# Nanobody variants against a Pseudomonas DUF2218 protein

The target was a DUF2218 domain-containing protein from Pseudomonas.

Target sequence: MTISTARITTATPSRYITRLCKHWGHKFEVTFDEQKGLIQFPAGTCQLEAQDGVLLAKIEFPSEDLEKMEEVVADHLQRMGSGEALIIEWARA

Starting nanobody, numbered sequentially rather than by an antibody scheme: EVQLLESGGGEVQPGGSLRLSCAASGFNDDNFYDSWYRQAPGKQREWVSVIYGSGFTRYAESVKGRFTISRDNAKNTLYLQMSSLRAEDTAVYYCAKINIGLFDDTDYWGQGTLVTVKP

The predicted pose of the binder on its target:
Amino acid sequence: MTISTARITTATPSRYITRLCKHWGHKFEVTFDEQKGLIQFPAGTCQLEAQDGVLLAKIEFPSEDLEKMEEVVADHLQRMGSGEALIIEWARA
Amino acid sequence: EVQLLESGGGEVQPGGSLRLSCAASGFNDDNFYDSWYRQAPGKQREWVSVIYGSGFTRYAESVKGRFTISRDNAKNTLYLQMSSLRAEDTAVYYCAKINIGLFDDTDYWGQGTLVTVKP
Repeated sequence: MTISTARITTATPSRYITRLCKHWGHKFEVTFDEQKGLIQFPAGTCQLEAQDGVLLAKIEFPSEDLEKMEEVVADHLQRMGSGEALIIEWARA
Repeated sequence: EVQLLESGGGEVQPGGSLRLSCAASGFNDDNFYDSWYRQAPGKQREWVSVIYGSGFTRYAESVKGRFTISRDNAKNTLYLQMSSLRAEDTAVYYCAKINIGLFDDTDYWGQGTLVTVKP
């Protein structure tokens, strides 16, 4: 299992948490509120945290799957913004 | 066009073995996890096993050590080898392609194959 994180500047971090968790909540186990989200995929996890003007994203997956999941999570977040352009840069641990 | 077709179900005695197959067509991607699910009569469908694109496998606790998921990429076929079967394993078994990569969120399911473990 390998960890990747992104610090994403946005005025509405809680909106992304809510929308992403609702999007995946019907097929995966998800818990969330306005401040934090946890999505449990079969292969790993995605954790989200809202801070002032920032969305923190942390994913943990087998190293062979991590690049694909970085792409998947980033693409979904970008689509949740209704036109807001996010800059999402992943940093491996 | 995406299609999944399970086969290999049947009746078996406790302690017996079966191998389920799932033939897939129309798939060429790493946007889906290959999975087996099952649904006993009157119960909710439950996850059984998954194989990741990297070849790593995971199992529900109730089947660990007894079931083995595998995939033959050349035949585009997913397998579930079931051993040490118990009455509790009686269910309709489904293969599934669980969408993780495409935003349309569409999952694909087979029609199911019945496994009956006689008491």

Nothing was measured at the bench; all structures and effects on binding were computed predictions.

## CDR1 and CDR2

The first variant put threonine in place of the nanobody's Asn28, a CDR1 residue with no consistent contact with the target. It was predicted to bind far worse than the starting design, which remained the current lead. The complex could not be modelled reliably, and the contacts offered no explanation. Asn28 may have supported the loop's shape, since asparagine tolerates backbone angles that a β-branched threonine disfavors.

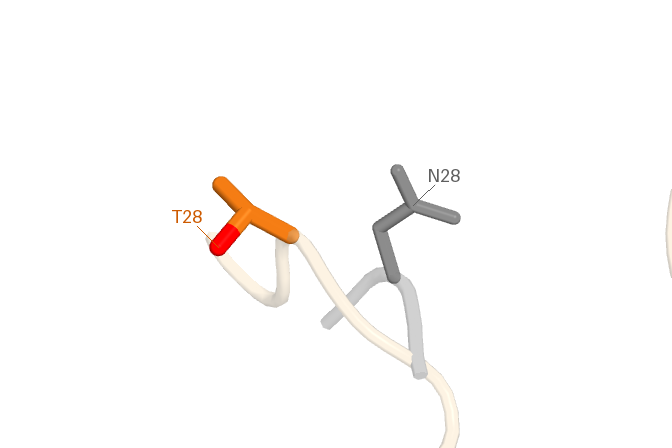
Threonine in place of Asn28, overlaid on the earlier pose, with the old side chain gray and the new one orange; target residues, blue in close-ups, were too distant to draw here. Dashes in these pictures mark polar contacts in a single prediction; the discussion ignores those that don't recur across predictions.

In CDR2, leucine was tried in place of Tyr52, which lay against the target's Asp65. This variant outperformed the start by a wide margin in silico and became the current lead. Leu52 kept the Asp65 contact and also reached the target's Ala43. A compact aliphatic side chain probably fitted beside that alanine's methyl group more comfortably than a long, rigid phenol did.

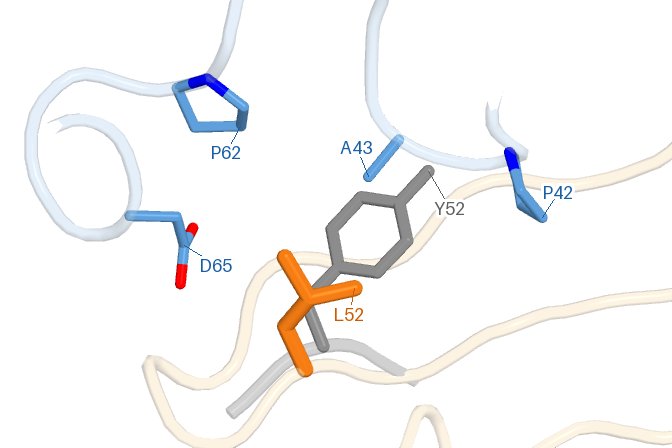
Leucine in place of Tyr52, with the target's Pro42, Ala43, Pro62 and Asp65.

## CDR3 and the target's helices

With Leu52 carried forward, serine went in place of Leu102, which only grazed the target's His76. The replacement was predicted to weaken binding and was dropped. Ser102 grazed the same histidine, but the binder's Tyr33 lost contact with target Ala43, and its Asp105 lost a hydrogen bond to target His26. Leucine's contribution therefore seemed indirect, perhaps through the way CDR3 sat.

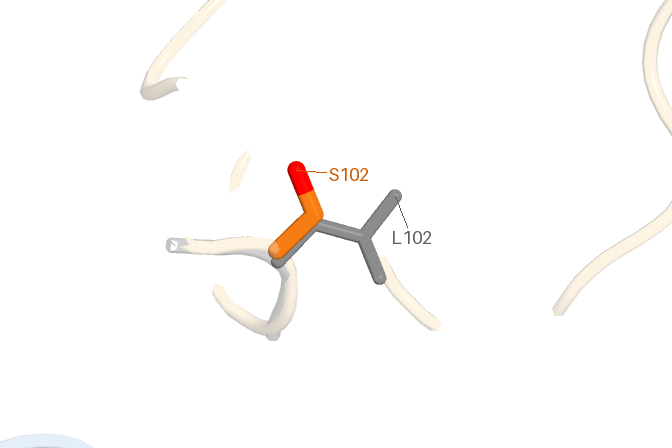
Serine in place of Leu102, with no target residue near enough to draw.

Next came alanine in place of Gly101, which lightly brushed the target's Val72 and His76. Predicted binding was much worse. Ala101 brushed only His76, and the binder's Phe103 came away from target His23 and His76. Elsewhere, binder Tyr33 traded target Ala43 for Phe41, while binder Ile100 and Leu102 met target Val72 and Asp75, respectively. The added methyl likely crowded or constrained the loop enough to unseat Phe103, and the current lead kept its glycine.

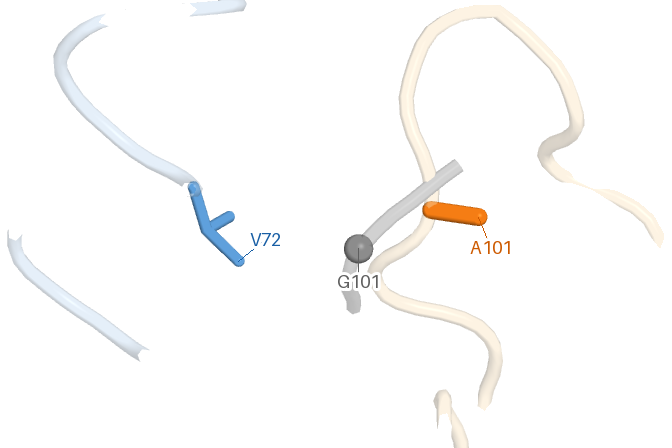
Alanine in place of Gly101, beside the target's Val72.

Leucine was then put in place of Phe103, whose ring nestled among the target's His23, His76, Arg79 and Met80. The variant underperformed the current lead in silico. Leu103 held no steady contact. Binder Tyr33 shifted from target Ala43 to Phe28 and Phe41, and binder Ile100 gained target Val72, apparently without making up the loss. Hydrophobicity alone seemed insufficient at a site where histidine, arginine and methionine could all interact with a flat aromatic ring.

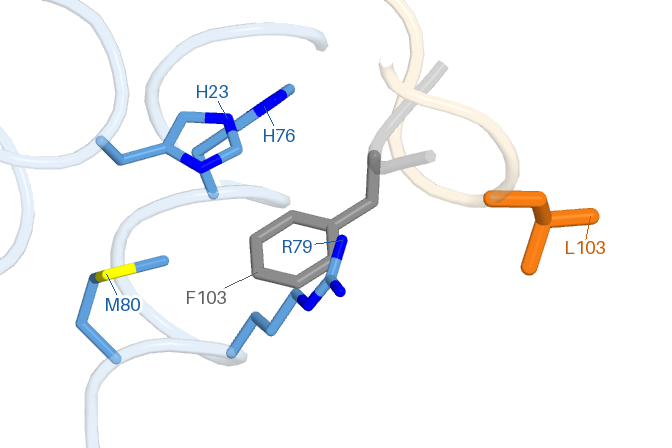
Leucine in place of Phe103, with the target's His23, His76, Arg79 and Met80.

Another variant had glutamate in place of Asp107, which rested against the target's Lys27 and formed a salt bridge with it. This was expected to hurt binding severely. No dependable pose emerged, so the new contacts were unknown. Because the charge was unchanged, the extra methylene presumably disturbed either the salt bridge geometry or the base of CDR3.

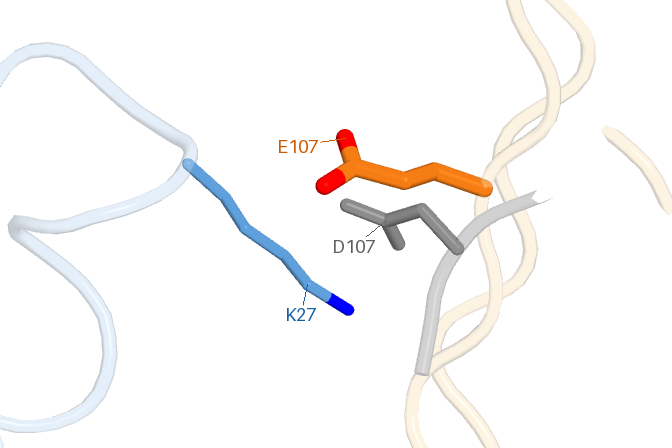
Glutamate in place of Asp107, with the target's Lys27.

Serine in place of Phe103 again changed the residue that lay among target His23, His76, Arg79 and Met80. The variant was predicted to bind far worse than the current lead. Ser103 made no lasting contact, although binder Leu102 now leaned on target Asp75 and His76, and binder Tyr33 on target Phe41. Serine offered neither a ring nor hydrophobic bulk, which could explain why it fared even worse than leucine.

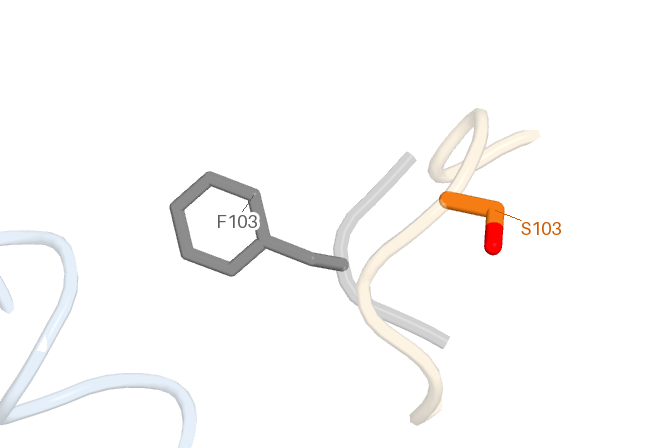
Serine in place of Phe103, with the earlier binder overlaid on the new pose and no target residue close enough to show.

Glycine was tried in place of Leu102, at the fringe of the target's His76. It underperformed in silico. Gly102 just skimmed target Arg79, while binder Phe103 lost target His23 and His76, and binder Tyr33 lost target Ala43. Taken with the serine result at 102, this suggested that a larger side chain there helped organize the loop while hardly touching the target itself.

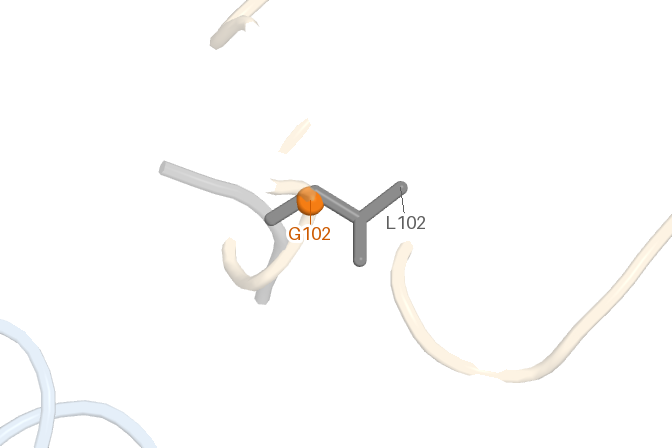
Glycine in place of Leu102, with no target residue within drawing distance.

The next replacement was leucine in place of Ile100, which sat in a hydrophobic patch formed by the target's Phe28, Phe41 and Met69. It was predicted to weaken binding greatly. Leu100 kept those neighbors and added Val72, and binder Gly101 gained a backbone hydrogen bond to target His76. Binder Tyr33 and Leu102 also picked up target Phe41 and Asp75, respectively. However, binder Phe103 left target His23 and His76, and binder Phe56 left target Ala43. Moving the side chain's branch point probably reseated the loop, at a cost the new contacts did not repay.

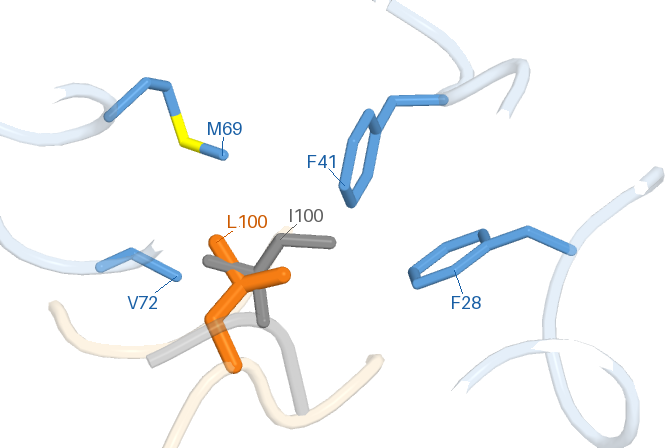
Leucine in place of Ile100, among the target's Phe28, Phe41, Met69 and Val72.

## Across the three binding loops

The current lead, still differing from the start only by Leu52, next received serine in place of Asp30, tyrosine in place of Phe56 and asparagine in place of Arg58. Asp30 had formed a salt bridge with target Lys68, and Phe56 had covered target Ala43 and Pro62. Arg58 had touched Ala43 and hydrogen-bonded to the backbone of target Pro42.

The combination was predicted to bind better and became the current lead. Ser30 touched Lys68 without the salt bridge, Tyr56 kept the old ring's partners, and Asn58 preserved the backbone hydrogen bond but not the Ala43 contact. Binder Tyr33 also lost Ala43, and binder Asp105 lost its bond to target His26. These contacts did not explain the gain, and no single replacement could be credited.

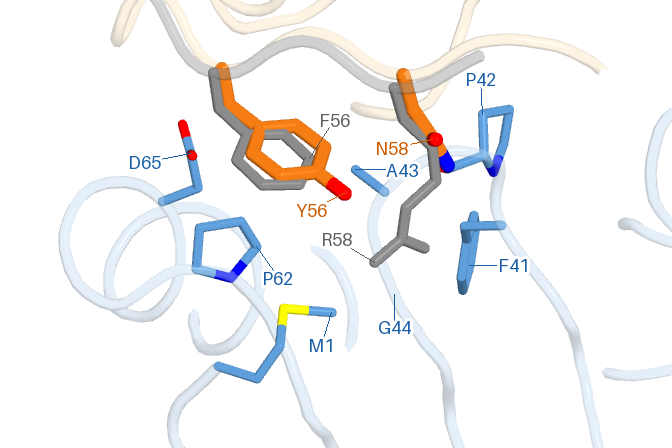
Tyrosine in place of Phe56 and asparagine in place of Arg58, with target residues including Pro42, Ala43 and Pro62.

On that background, a variant combined methionine in place of Ser30, leucine in place of Tyr33 and asparagine in place of Ser54. Ser30 had touched target Lys68, Tyr33 had rested on target Pro42, and Ser54 had hydrogen-bonded to target Asp65. The variant underperformed badly in silico. It could not be placed on the target with confidence. Losing the ring at 33 or the short polar side chain at 54 was a plausible cause, but the three effects could not be separated.

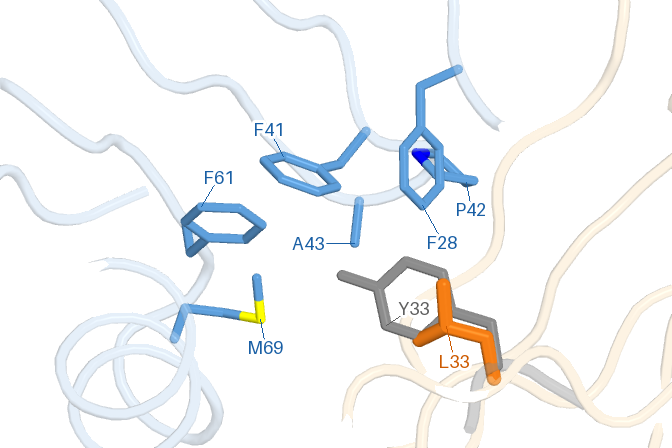
Leucine in place of Tyr33, with the target's Phe28, Phe41, Pro42, Ala43, Phe61 and Met69.

Leucine in place of Phe103 then recurred, this time where the ring contacted target His76, Arg79 and Met80. It was expected to hurt binding a great deal. Leu103 scarcely reached Arg79, binder Leu102 settled against target Asp75, and binder Ser30 lost its packing against target Lys68. A penalty in a second background supported the idea that this site favored phenylalanine's reach and flat face.

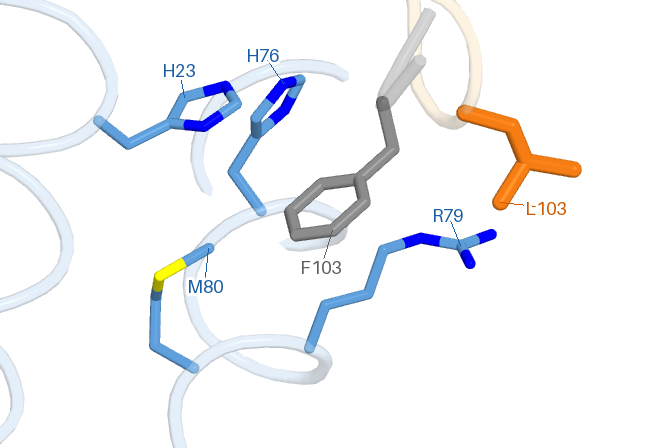
Leucine in place of Phe103, shown against the target's His23, His76, Arg79 and Met80.

Histidine went in place of Asn99, whose backbone hydrogen-bonded to the target's Lys27. The prediction was for much weaker binding. The backbone bond survived, but binder Asp105 lost both its salt bridge to Lys27 and its contact with target His23. Binder Ser30 switched from packing to a backbone hydrogen bond with target Lys68, and binder Tyr33 and Leu102 gained target Phe28 and Asp75, respectively. The bulkier imidazole may have distorted CDR3 enough to misalign Asp105.

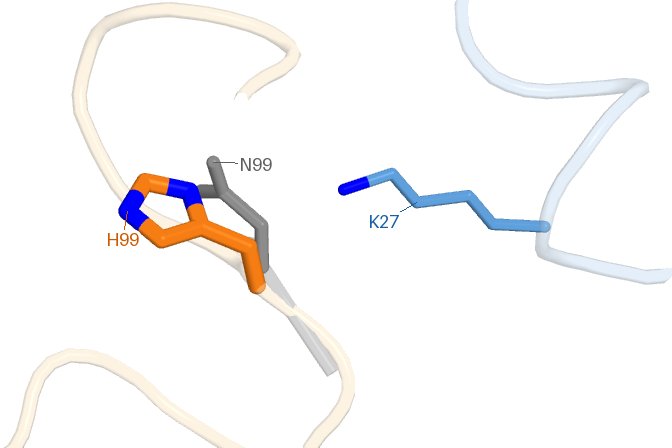
Histidine in place of Asn99, with the target's Lys27.

Another combination put lysine in place of Tyr56, methionine in place of Leu102 and glycine in place of Asp107. Tyr56 had lain over target Ala43 and Pro62, Leu102 had grazed target His76, and Asp107 had paired with target Lys27. This variant was predicted to bind far worse and was not kept. Its pose was too uncertain to interpret. Removing an aromatic contact and a salt bridge together was likely costly, though the blame could not be assigned to any one replacement.

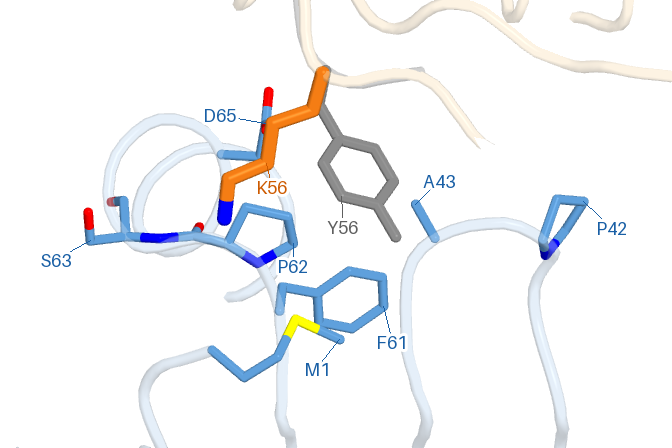
Lysine in place of Tyr56, overlaid on the earlier pose, with target residues including Pro42, Ala43, Pro62 and Asp65.

## CDR1 and CDR2 around the target's Ala43, Lys68 and Met69

Phenylalanine was tried in place of Leu52, which contacted the target's Ala43 and Asp65. It underperformed the current lead by a large margin in silico. Phe52 kept Asp65 but exchanged Ala43 for target Met69. The binder's framework residue Trp47 lost target Pro42, while binder Tyr33 gained target Phe28 and Ala43. With both tyrosine and phenylalanine well behind leucine, the trouble at 52 appeared to be the ring's size and shape rather than tyrosine's hydroxyl.

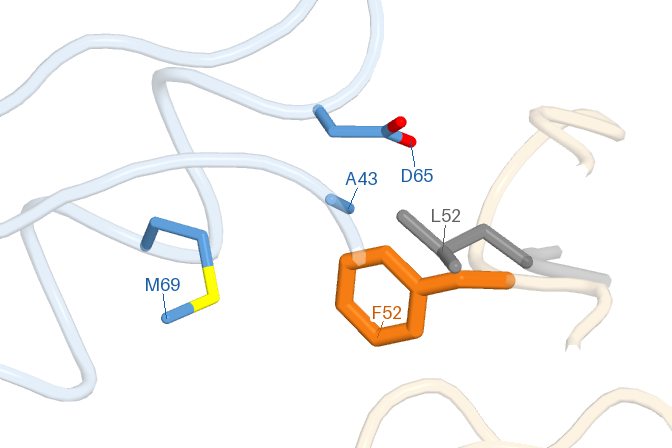
Phenylalanine in place of Leu52, with the target's Ala43, Asp65 and Met69.

Tryptophan was then tried in place of Tyr33, which rested on the target's Pro42. The replacement was predicted to strengthen binding, and this variant became the current lead. Trp33 left Pro42 and engaged target Phe41, Ala43, Phe61 and Met69. Binder Ile100 also gained Phe41, while binder Ser30 loosened from target Lys68. The broader indole probably filled more of the hydrophobic patch that Ile100 occupied from CDR3.

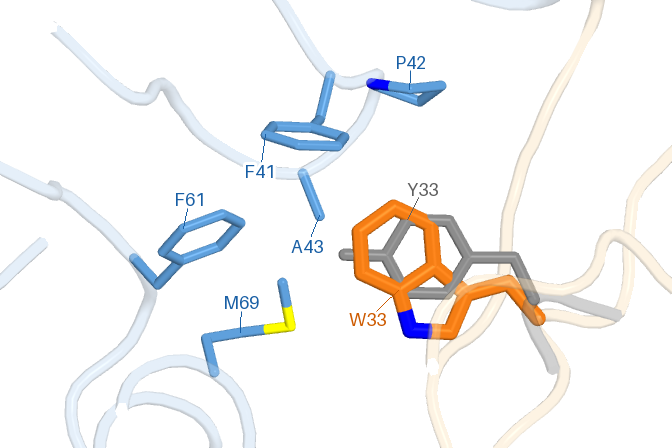
Tryptophan in place of Tyr33, with the target's Phe41, Pro42, Ala43, Phe61 and Met69.

From there, a variant carried aspartate in place of Ser30, phenylalanine in place of Trp33 and glutamine in place of Asp107. Ser30 had only brushed target Lys68, Trp33 had lain among target Phe41, Ala43, Phe61 and Met69, and Asp107 had formed its salt bridge with target Lys27. Together the replacements were expected to hurt binding sharply. No trustworthy arrangement of the complex was found. The smaller ring and the lost charge at 107 were both reasonable suspects, but neither was tested alone.

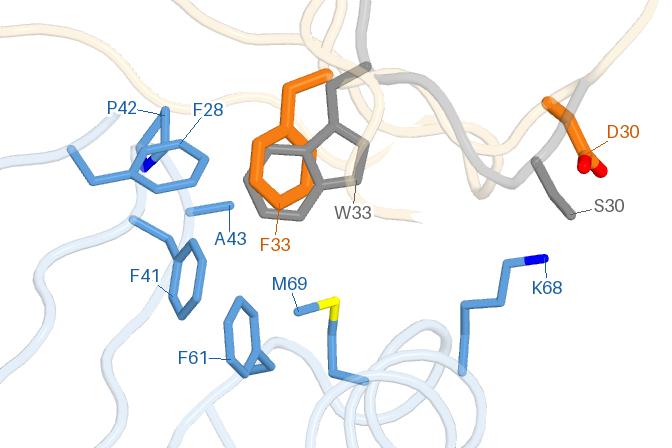
Phenylalanine in place of Trp33 and aspartate in place of Ser30, with target residues including Phe41, Phe61, Lys68 and Met69.

Aspartate was also put, by itself, in place of Ser30, which made only glancing contact with target Lys68. Predicted binding was essentially unchanged, and the current lead kept serine. Asp30 restored the salt bridge with Lys68, whose benefit was perhaps offset by the cost of desolvating the charges. This suggested that position 30 had not driven either the preceding variant's loss or the earlier gain that came with Tyr56 and Asn58, although the backgrounds differed.

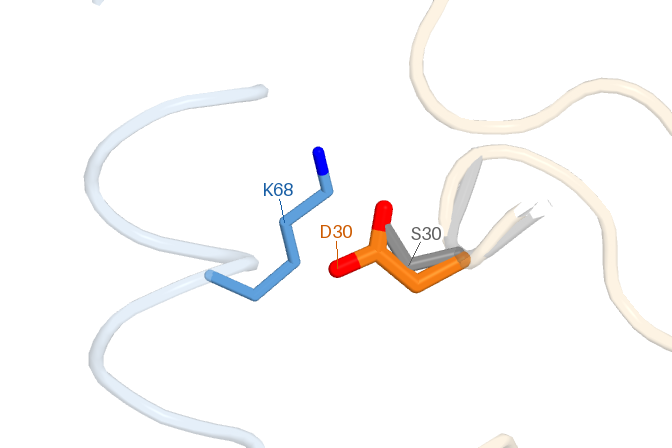
Aspartate in place of Ser30, beside the target's Lys68.

## The interface as a whole

The best design overall carried Ser30, Trp33, Leu52, Tyr56 and Asn58. It was predicted to bind far better than the starting nanobody, and its interface was modelled with confidence.

Its sequence was: EVQLLESGGGEVQPGGSLRLSCAASGFNDSNFWDSWYRQAPGKQREWVSVILGSGYTNYAESVKGRFTISRDNAKNTLYLQMSSLRAEDTAVYYCAKINIGLFDDTDYWGQGTLVTVKP

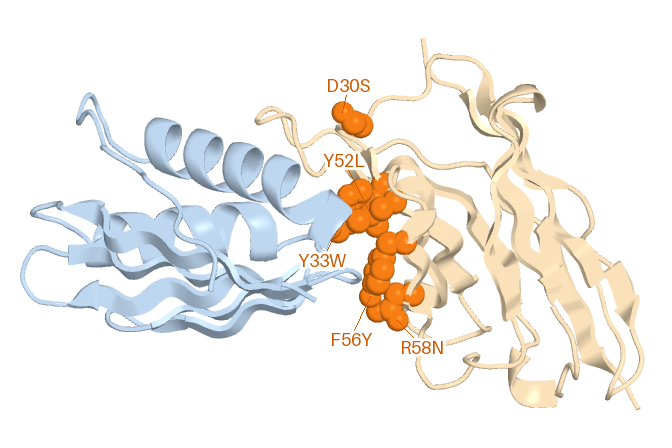
The final complex, with the target pale blue, the binder pale orange and the side chains that differ from the start shown as orange spheres.

The predictions favored hydrophobic side chains of particular shapes. The target's patch around Phe41 and Met69 was best served by a large indole at binder position 33 and a β-branched isoleucine at 100. Position 52, against target Ala43 and Asp65, favored leucine over either aromatic tried. Position 103 showed the opposite preference, with phenylalanine ahead of leucine and serine among target His23, His76, Arg79 and Met80.

Around these, the favored design held target Lys27 with Asp105, Asp107 and the backbone of Asn99. It also placed binder Tyr56 over target Ala43 and Pro62, binder Trp47 and Val50 against target Pro42, and binder Ile98 against target Phe28. The binder's Asn31, Ser54 and Asn58 hydrogen-bonded to the target's Lys68, Asp65 and Pro42 backbone, respectively. Of these supporting positions, only 99 and 107 were varied alone. Position 30 accepted serine or aspartate about equally.

The predictions argued against disturbing CDR3, where every replacement tried was unfavorable. That meant avoiding histidine at 99, a methyl at Gly101, a small residue at 102, and even such conservative choices as leucine at 100 or glutamate at 107. New contacts were a poor guide on their own, since binder Leu102 gained target Asp75 only in variants predicted to bind far worse. The predicted gains came from leaving CDR3 intact and refining the fit of CDR1 and CDR2 beside it.